The target is structural protein P5 from Porphyromonas. Its site is a surface of helices and adjoining loops, where polar and charged side chains lie beside a hydrophobic patch.

Target sequence: MTQPRGLRNNNPLNIRRTQSKWLGEVDSLKGQRDTAFCQFSSLVYGYRAAGKLLQTYQKKYKLYVLSQIIGRWAPPSENNTRAYADRVATQMTQELGEPISVASLLDVCKDKETLCALLVSMHLVENGQFPSALELNAINQAVAMLCRG

Starting antibody Fv: VH: EVQLVQSGAEVKKPGASVKVSCKASGYSLLQSIIHWVRQAPGQGLEWIGGILVYLGKPKYRQKFQGRVTMTADTSTSTVYMELSSLRSEDTAVYYCARANLVMSGDRLTYFLDVWGQGTLVTVSS VL: DVQVTQSPSSLSASVGDRVTITCRSSQSIDYSDGNSFYSWYLHKPGKAPQLLIYEITKRASGVPDRFSGSGSGTDFTLTISSLQPEDFATYYCMQLRAMTLTFGQGTKVEIK

A model of the two together, with the target as the first chain:
Amino acid sequence: MTQPRGLRNNNPLNIRRTQSKWLGEVDSLKGQRDTAFCQFSSLVYGYRAAGKLLQTYQKKYKLYVLSQIIGRWAPPSENNTRAYADRVATQMTQELGEPISVASLLDVCKDKETLCALLVSMHLVENGQFPSALELNAINQAVAMLCRG
Amino acid sequence: EVQLVQSGAEVKKPGASVKVSCKASGYSLLQSIIHWVRQAPGQGLEWIGGILVYLGKPKYRQKFQGRVTMTADTSTSTVYMELSSLRSEDTAVYYCARANLVMSGDRLTYFLDVWGQGTLVTVSS
Amino acid sequence: DVQVTQSPSSLSASVGDRVTITCRSSQSIDYSDGNSFYSWYLHKPGKAPQLLIYEITKRASGVPDRFSGSGSGTDFTLTISSLQPEDFATYYCMQLRAMTLTFGQGTKVEIK
Repeated sequence: MTQPRGLRNNNPLNIRRTQSKWLGEVDSLKGQRDTAFCQFSSLVYGYRAAGKLLQTYQKKYKLYVLSQIIGRWAPPSENNTRAYADRVATQMTQELGEPISVASLLDVCKDKETLCALLVSMHLVENGQFPSALELNAINQAVAMLCRG
Repeated sequence: EVQLVQSGAEVKKPGASVKVSCKASGYSLLQSIIHWVRQAPGQGLEWIGGILVYLGKPKYRQKFQGRVTMTADTSTSTVYMELSSLRSEDTAVYYCARANLVMSGDRLTYFLDVWGQGTLVTVSS
Repeated sequence: DVQVTQSPSSLSASVGDRVTITCRSSQSIDYSDGNSFYSWYLHKPGKAPQLLIYEITKRASGVPDRFSGSGSGTDFTLTISSLQPEDFATYYCMQLRAMTLTFGQGTKVEIK
């Protein structure tokens, strides 16, 4: 088994378990339980949960700045948060076709392209590889679910 | 084998439009940016624009903004470039080219590694 | 926006000659800038352009070792150490940043 942990869990952005369950969250996959990280019945639900959490950062905590978003997602106590944010900014620059820095303001609630680019970029950092075609389709489906209307 | 295959040559009159196709095989189109580059007779390579396929998001050189449309159809693995209000100076060979969004180690690598064979568009009265 | 100026616009050379083609960017070259990418292409009439050098110094697959790239500051350079008959073509440098491509105007290498 050489697949990254997040991909094995259908949780590509490695959301931790809490008392509340996400839509599509399951107790185990293929008889294997991850006690620390969420497991989802499909990749679409895993990406949807991540996107919803990022939207919650904006709606409830007013986190619009890329470095603040990543700081909440990957705290310094567990991560090289600055390197994470720098890598996301670099990747989003190529995806959005405009300069993105750690200081950039992102609107993940209203801008589907920004949310999608952020999820793709975070997937790259979390899993060490660019999303597959299947994973890109799942990201697009998840963003569509989150941005209906 | 990774390939980009373009539609055939076109002859158009001034004011018309042309739509050139670029079909990918041997890899997933979703993971790439497809760029369009042209060369008019006696001129150098000129970038027209590019499309990030998985978003369907195009970016155009300012010179062509308003006259060019780039689209992707992932179900057929084909991207399109449509250029409208054609002028004689639009006579050129049009190329599509792939830039992949990949990491090599800890560094992003972007370059135009696969090119289509070219499509001659002739604009004459 | 970034401007890329290529020199010379043409040159005449013989088989076996060492040739050097230079591009100058309006902004300093920065190898650690993950947002900009620099490459060299060969183009012959009737054929698609061919990637030669990427990331300023790295040869593409199948490119002979007589081709080399270098760069610092605002300048980056393609060198052909011993010109071969198949090397007579037009060469382009290119910068890629934020989905935007900027080509130099090209250098035509002709038989003397």

Numbering runs sequentially along each chain, without an antibody scheme. Binder residues are labeled heavy or light. Every structure here is a computed model, and every binding outcome is a prediction drawn from such models.

At the start, CDR-H2 lies over target E95 and reaches toward C116, V120 and L136, while CDR-H1 meets target F130 to A133. CDR-H3 and the light chain cover the target from T90 to E98. Each step mutates the best design so far and is compared with it.

The first step is heavy S28→F + heavy Y54→L + heavy Y110→H. Heavy S28 grazes target A133. Heavy Y54 hydrogen-bonds to target E95, packs against E95, V120 and L136, and bonds through its backbone to N140. Heavy Y110 bonds to target Q91 and rests on Q94. The combination is predicted to be severely damaging. No reliable pose emerges, so the loss of the tyrosines' contacts is only a plausible cause.

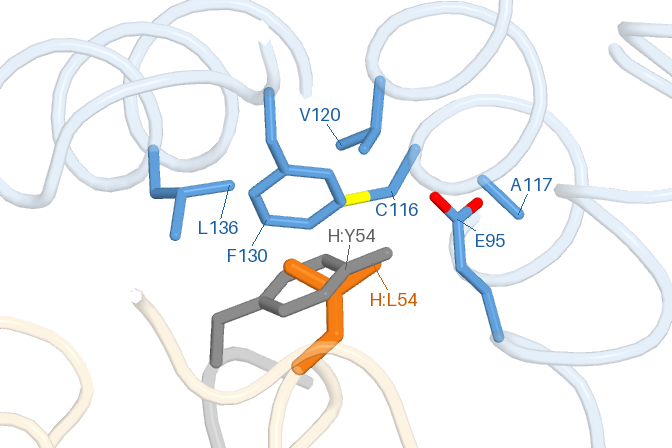
Heavy Y54→L near target E95, V120 and L136, with the old side chain gray, the new one orange and target residues blue. In every panel, a dashed line is a polar contact in that particular model; some don't hold up in repeat predictions, and the text doesn't count them.

Heavy Q31→L changes a CDR-H1 glutamine that lies against target F130 and hydrogen-bonds to the backbone of P131. This mutation is predicted to be highly damaging. Leucine touches target F130 and S132 but cannot make the bond, and contacts shift elsewhere, with heavy Y54 losing its bond to target N140. The polar amide probably helps hold the loop in place.

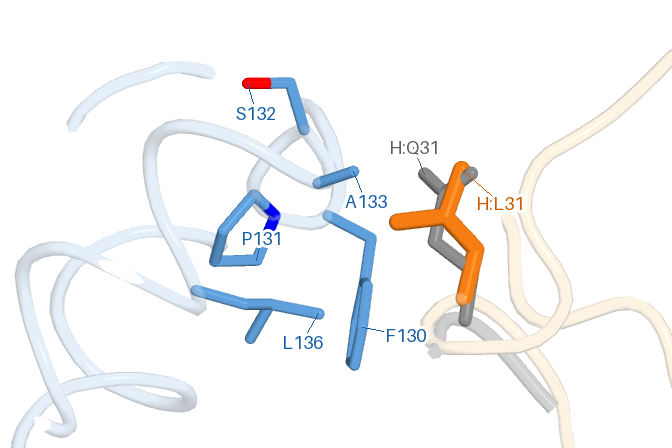
Heavy Q31→L beside target F130, P131 and S132.

Next comes heavy L52→I + heavy Y54→T + light G34→M. Both heavy residues pack against target E95, and light G34, in CDR-L1, skims target T90 and Q94. The prediction is again strongly damaging, with no dependable pose. Threonine is likely too short to replace the tyrosine ring, though a methionine in place of glycine could also crowd the helix.

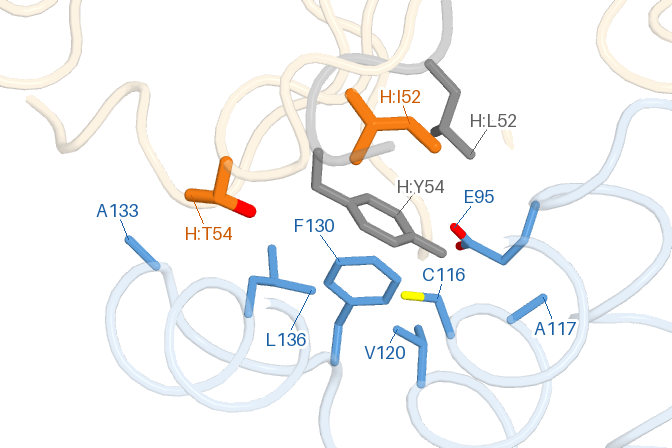
Heavy Y54→T + heavy L52→I near target E95, V120 and L136.

Heavy Y54→I + light G34→D varies the same tyrosine over target E95 and the same glycine near target T90 and Q94. The pair is predicted to be very damaging, and the binder cannot be placed with confidence. Isoleucine offers hydrophobic bulk without a ring or hydroxyl, which may be insufficient, but its effect cannot be separated from the aspartate's.

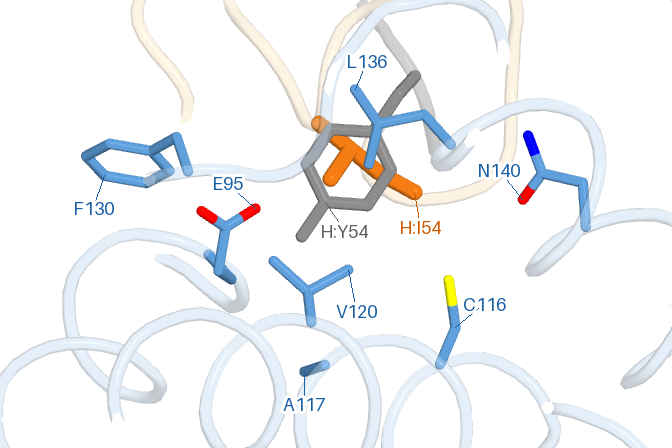
Heavy Y54→I among target E95, V120, L136 and N140.

Heavy L52→T alters the CDR-H2 leucine resting on target E95. It is predicted to be advantageous and is carried forward. Threonine keeps the packing and adds a hydrogen bond to the E95 backbone, while heavy L30 gains contact with target L136. The smaller side chain may let the loop sit more comfortably on the helix, perhaps helped by the bond.

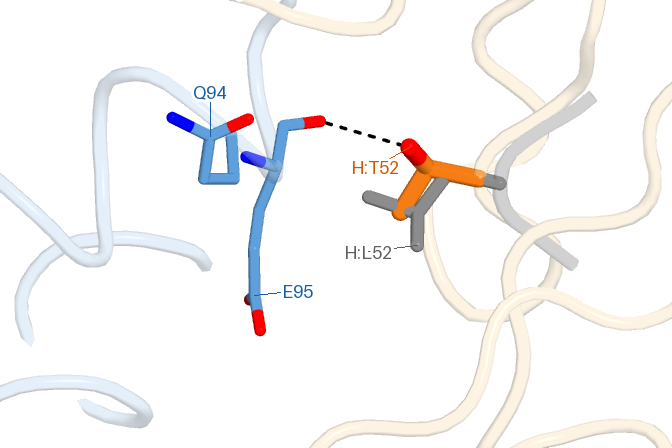
Heavy L52→T beside target Q94 and E95.

In heavy T52→N + heavy D106→T, that threonine on target E95 changes along with a CDR-H3 aspartate whose backbone bonds to target R87. This step is predicted to be severely damaging. Asparagine bonds to the backbones of target Q94 and E95, but heavy T106 has no stable contact, heavy Y54 loses its bond to target N140, and heavy L108 leaves target Q91. The local gain appears to be outweighed by a poorer overall fit.

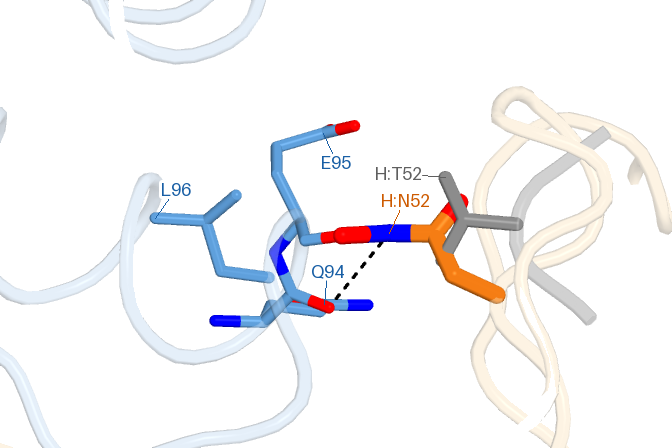
Heavy T52→N beside target Q94, E95 and L96.

Heavy L55→Y replaces a CDR-H2 leucine that touches target C116. The models predict a highly damaging effect. Tyrosine packs against target E95, C116 and A117 and bonds to the A117 backbone, while heavy T52 loses its packing on E95 and heavy Y54 picks up target F130. The larger ring may displace its neighbors, though the contacts alone do not explain so large a drop.

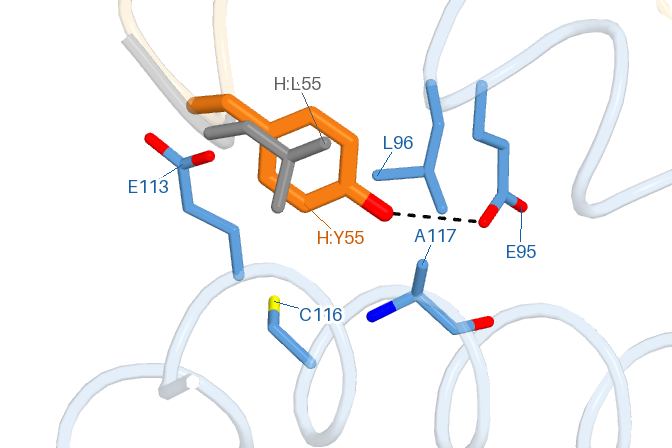
Heavy L55→Y near target E95, C116 and A117.

The next step is heavy Y110→L + light Y31→D + light N35→S. Heavy Y110 currently rests on target Q94, light Y31 has no lasting contact, and light N35 touches target T93 and bonds through its backbone to Q94. Together they are predicted to be advantageous, and all three are kept. Leucine and serine preserve the Q94 contacts, heavy L108 also reaches Q94, and the backbone of light D33 bonds to target T90. Smaller side chains may let CDR-H3 and CDR-L1 settle onto the helix, but no single mutation can take the credit.

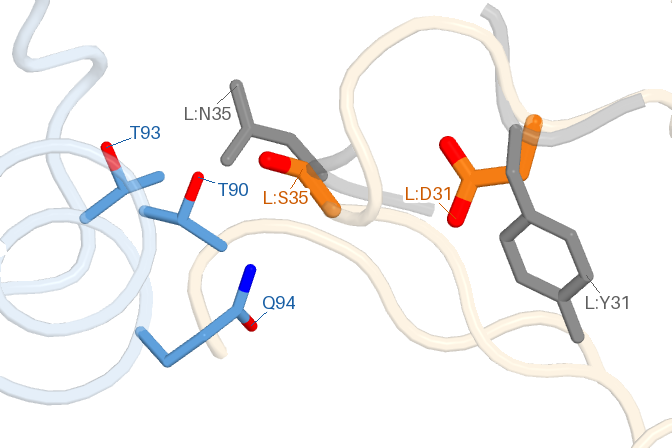
Light N35→S + light Y31→D with target T90, T93 and Q94.

Heavy L30→W + heavy T52→N + light R97→N involves a leucine on target A133, the threonine bonded to target E95, and a CDR-L3 arginine that brushes target Q94. The set is predicted to be strongly damaging and yields no trustworthy pose. Tryptophan may be too bulky here, and heavy N52 is also suspect, having now appeared in two poor variants.

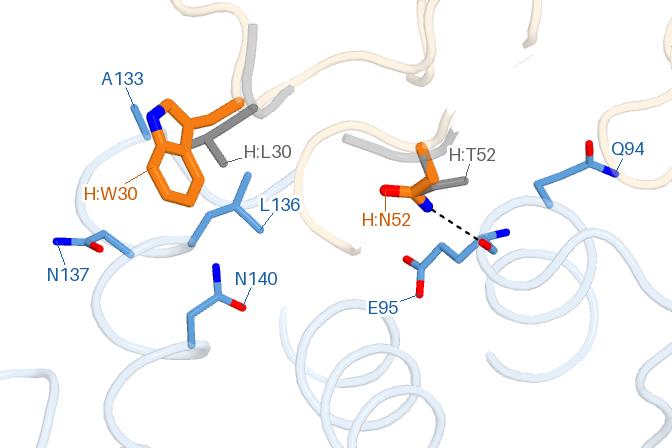
Heavy L30→W + heavy T52→N near target E95, A133 and L136.

Heavy A99→Q + heavy L110→Y changes a CDR-H3 alanine with no stable contact and returns the leucine on target Q94 to tyrosine. The predicted effect is advantageous, making this the best design so far. Glutamine hydrogen-bonds to target Q94, while tyrosine spans T90, Q91 and Q94 and bonds to Q91. Heavy L30 and Q31 gain target L136 and heavy I33 gains Q94, although CDR-L1 loses its backbone bonds. Broader heavy-chain coverage probably repays that loss, with each mutation's share unresolved.

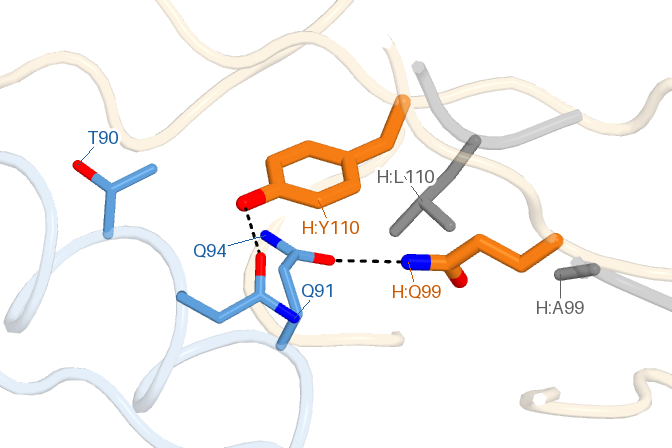
Heavy L110→Y + heavy A99→Q beside target T90, Q91 and Q94.

Heavy D106→P + light D31→P replaces one aspartate that now only grazes target R87 and another with no persistent contact. The prolines are predicted to be tolerated, with no clear gain, and are not kept. The backbone of heavy P106 bonds to target R87, and light P31 still lacks a partner. Neither acidic side chain seems essential.

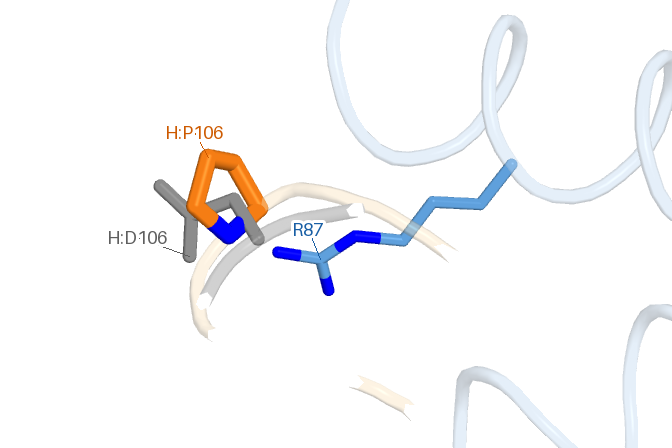
Heavy D106→P beside target R87.

Heavy T52→M + heavy Y110→R + light L96→I exchanges the threonine on target E95, the tyrosine across target T90, Q91 and Q94, and a CDR-L3 leucine at the edge of Q94. This is predicted to be damaging. Methionine packs on E95 without the backbone bond, arginine and isoleucine only skim the helix, and CDR-H1 loses packing on target F130 and L136. Either a long side chain at heavy 52 or lost packing at heavy 110 could be responsible.

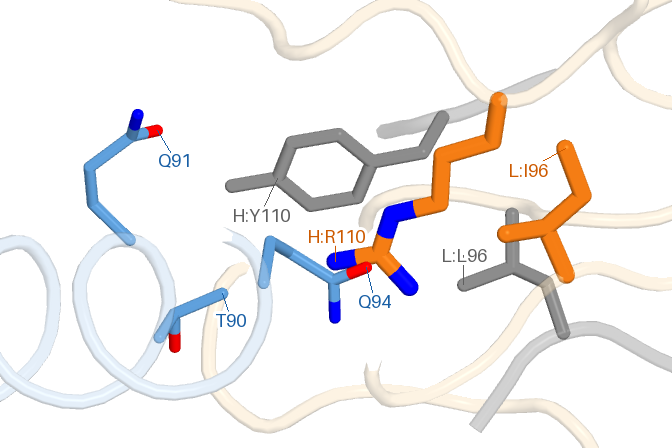
Heavy Y110→R + light L96→I near target T90, Q91 and Q94.

Another step combines heavy I33→T + heavy Y54→P + heavy K57→L. Heavy I33 touches target Q94, heavy Y54 spans target E95, V120 and L136, and heavy K57 lies on target L96 and forms a salt bridge with E113. The result is predicted to be severely damaging, and the pose is uncertain. Removing both ring and charge likely strips CDR-H2 of its grip, and proline may also distort the loop.

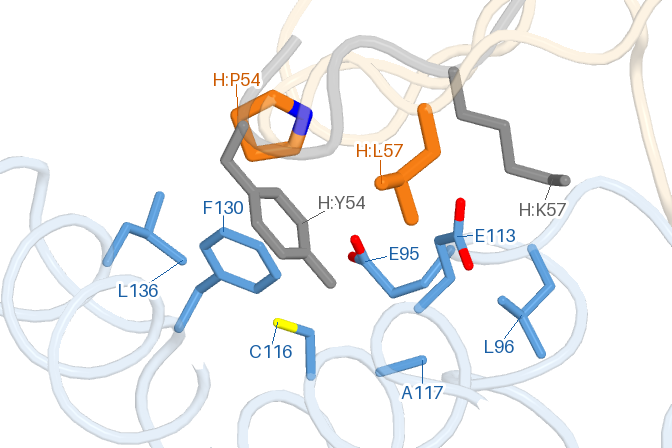
Heavy Y54→P + heavy K57→L near target E95, L96, E113 and L136.

Heavy S28→D + heavy T52→V changes the serine grazing target A133 and the threonine bonded to target E95. The pair is predicted to be neutral, so the best design so far stands. Aspartate packs against A133, and valine against E95 with no hydrogen bond. Valine resembles threonine in shape, which suggests that compactness matters more than the bond, unless the aspartate is compensating.

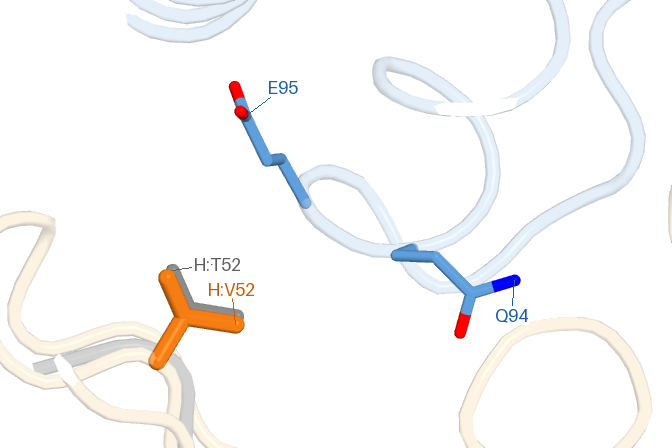
Heavy T52→V beside target Q94 and E95.

Heavy Q99→T shortens the side chain that hydrogen-bonds to target Q94. It is predicted to be tolerated, without benefit, and glutamine stays. Threonine makes no steady contact, so that bond probably contributes little by itself.

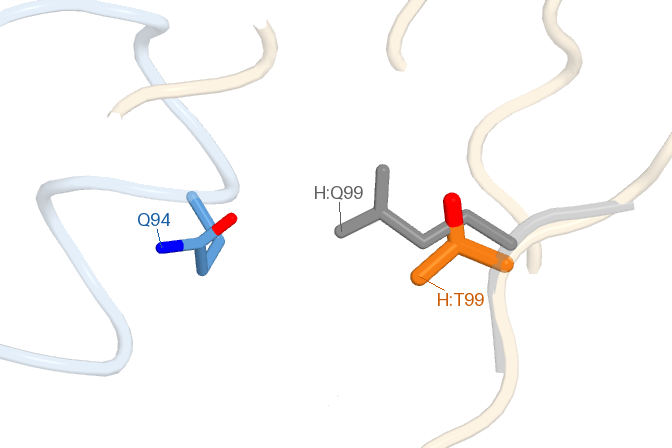
Heavy Q99→T near target Q94.

In heavy L101→F + light D31→P + light K58→N, the CDR-H3 leucine only brushes target Q91 and F130, and neither light residue holds a contact. The predicted outcome is neutral, and the set is not adopted. Phenylalanine packs against target L124 and F130, while the light positions remain unengaged. The hydrophobic patch seems to have room for a ring without clearly rewarding it.

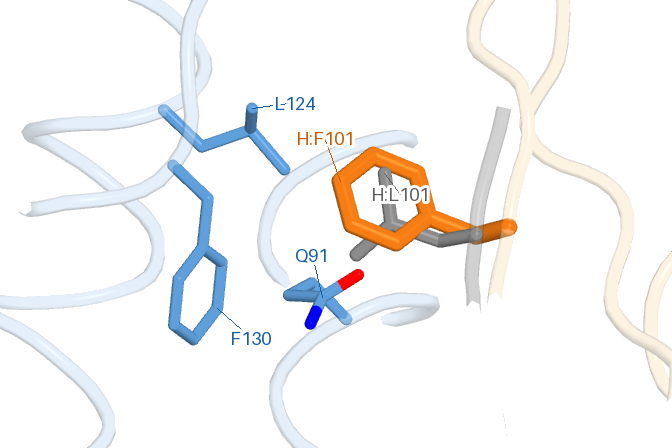
Heavy L101→F near target Q91, L124 and F130.

Heavy Y110→M + light L96→N replaces the tyrosine across target T90, Q91 and Q94 and the leucine just touching Q94. These mutations are predicted to be tolerated, leaving the best design so far unchanged. Methionine packs on Q94, asparagine bonds to it, and heavy K57 gains a salt bridge with target E98. Those polar contacts may offset the packing lost at heavy 110 and in CDR-H1.

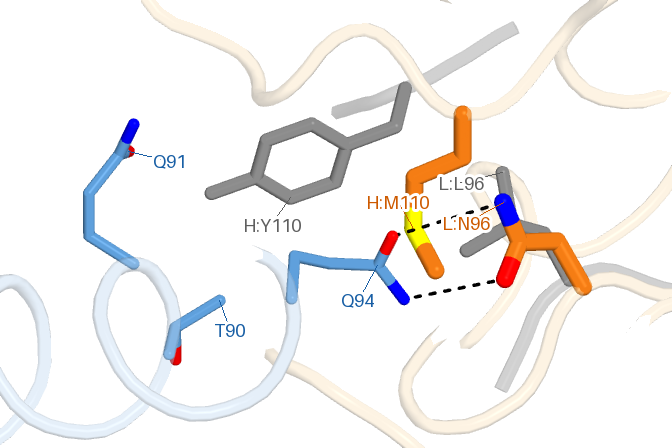
Heavy Y110→M + light L96→N beside target T90, Q91 and Q94.

The best design overall carries heavy L52→T + heavy A99→Q + light Y31→D + light N35→S. It is predicted to bind far better than the start, and its interface is modeled with confidence.

Final sequence: VH: EVQLVQSGAEVKKPGASVKVSCKASGYSLLQSIIHWVRQAPGQGLEWIGGITVYLGKPKYRQKFQGRVTMTADTSTSTVYMELSSLRSEDTAVYYCARQNLVMSGDRLTYFLDVWGQGTLVTVSS VL: DVQVTQSPSSLSASVGDRVTITCRSSQSIDDSDGSSFYSWYLHKPGKAPQLLIYEITKRASGVPDRFSGSGSGTDFTLTISSLQPEDFATYYCMQLRAMTLTFGQGTKVEIK

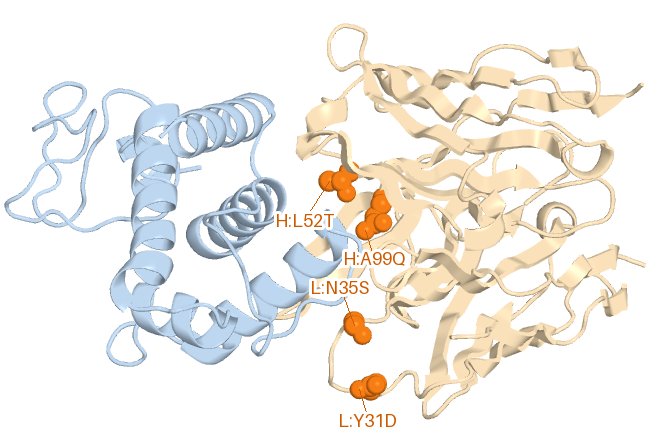
The whole final complex, with the target pale blue, the binder pale orange and side chains that differ from the start as orange spheres.

Against this target, the predictions favor an interface led by the heavy chain. CDR-H2 does best with tyrosine at heavy 54, whose hydroxyl and ring suit target E95 and the hydrophobic V120 and L136. Every variant lacking it fares far worse, although each also carries other mutations. Around it, the favored design has a small branched residue at heavy 52, leucine at heavy 55, and lysine at heavy 57 opposite target E113. In CDR-H1, glutamine at heavy 31 reaches the backbone of target P131, beside a leucine at heavy 30 on target A133 and L136.

The target helix from T90 to Q94 appears more permissive. Tyrosine at heavy 110 covers it most broadly, but leucine and methionine also serve in the combinations tried, and heavy 99 accepts glutamine or threonine. Light D31 and S35 are supported only as part of a group.

The predictions argue against leucine at heavy 31 and tyrosine at heavy 55 and, less directly, against replacing heavy Y54, placing asparagine or methionine at heavy 52, or putting arginine at heavy 110. They favor keeping CDR-H1 and CDR-H2 well seated over adding contacts that disturb those loops.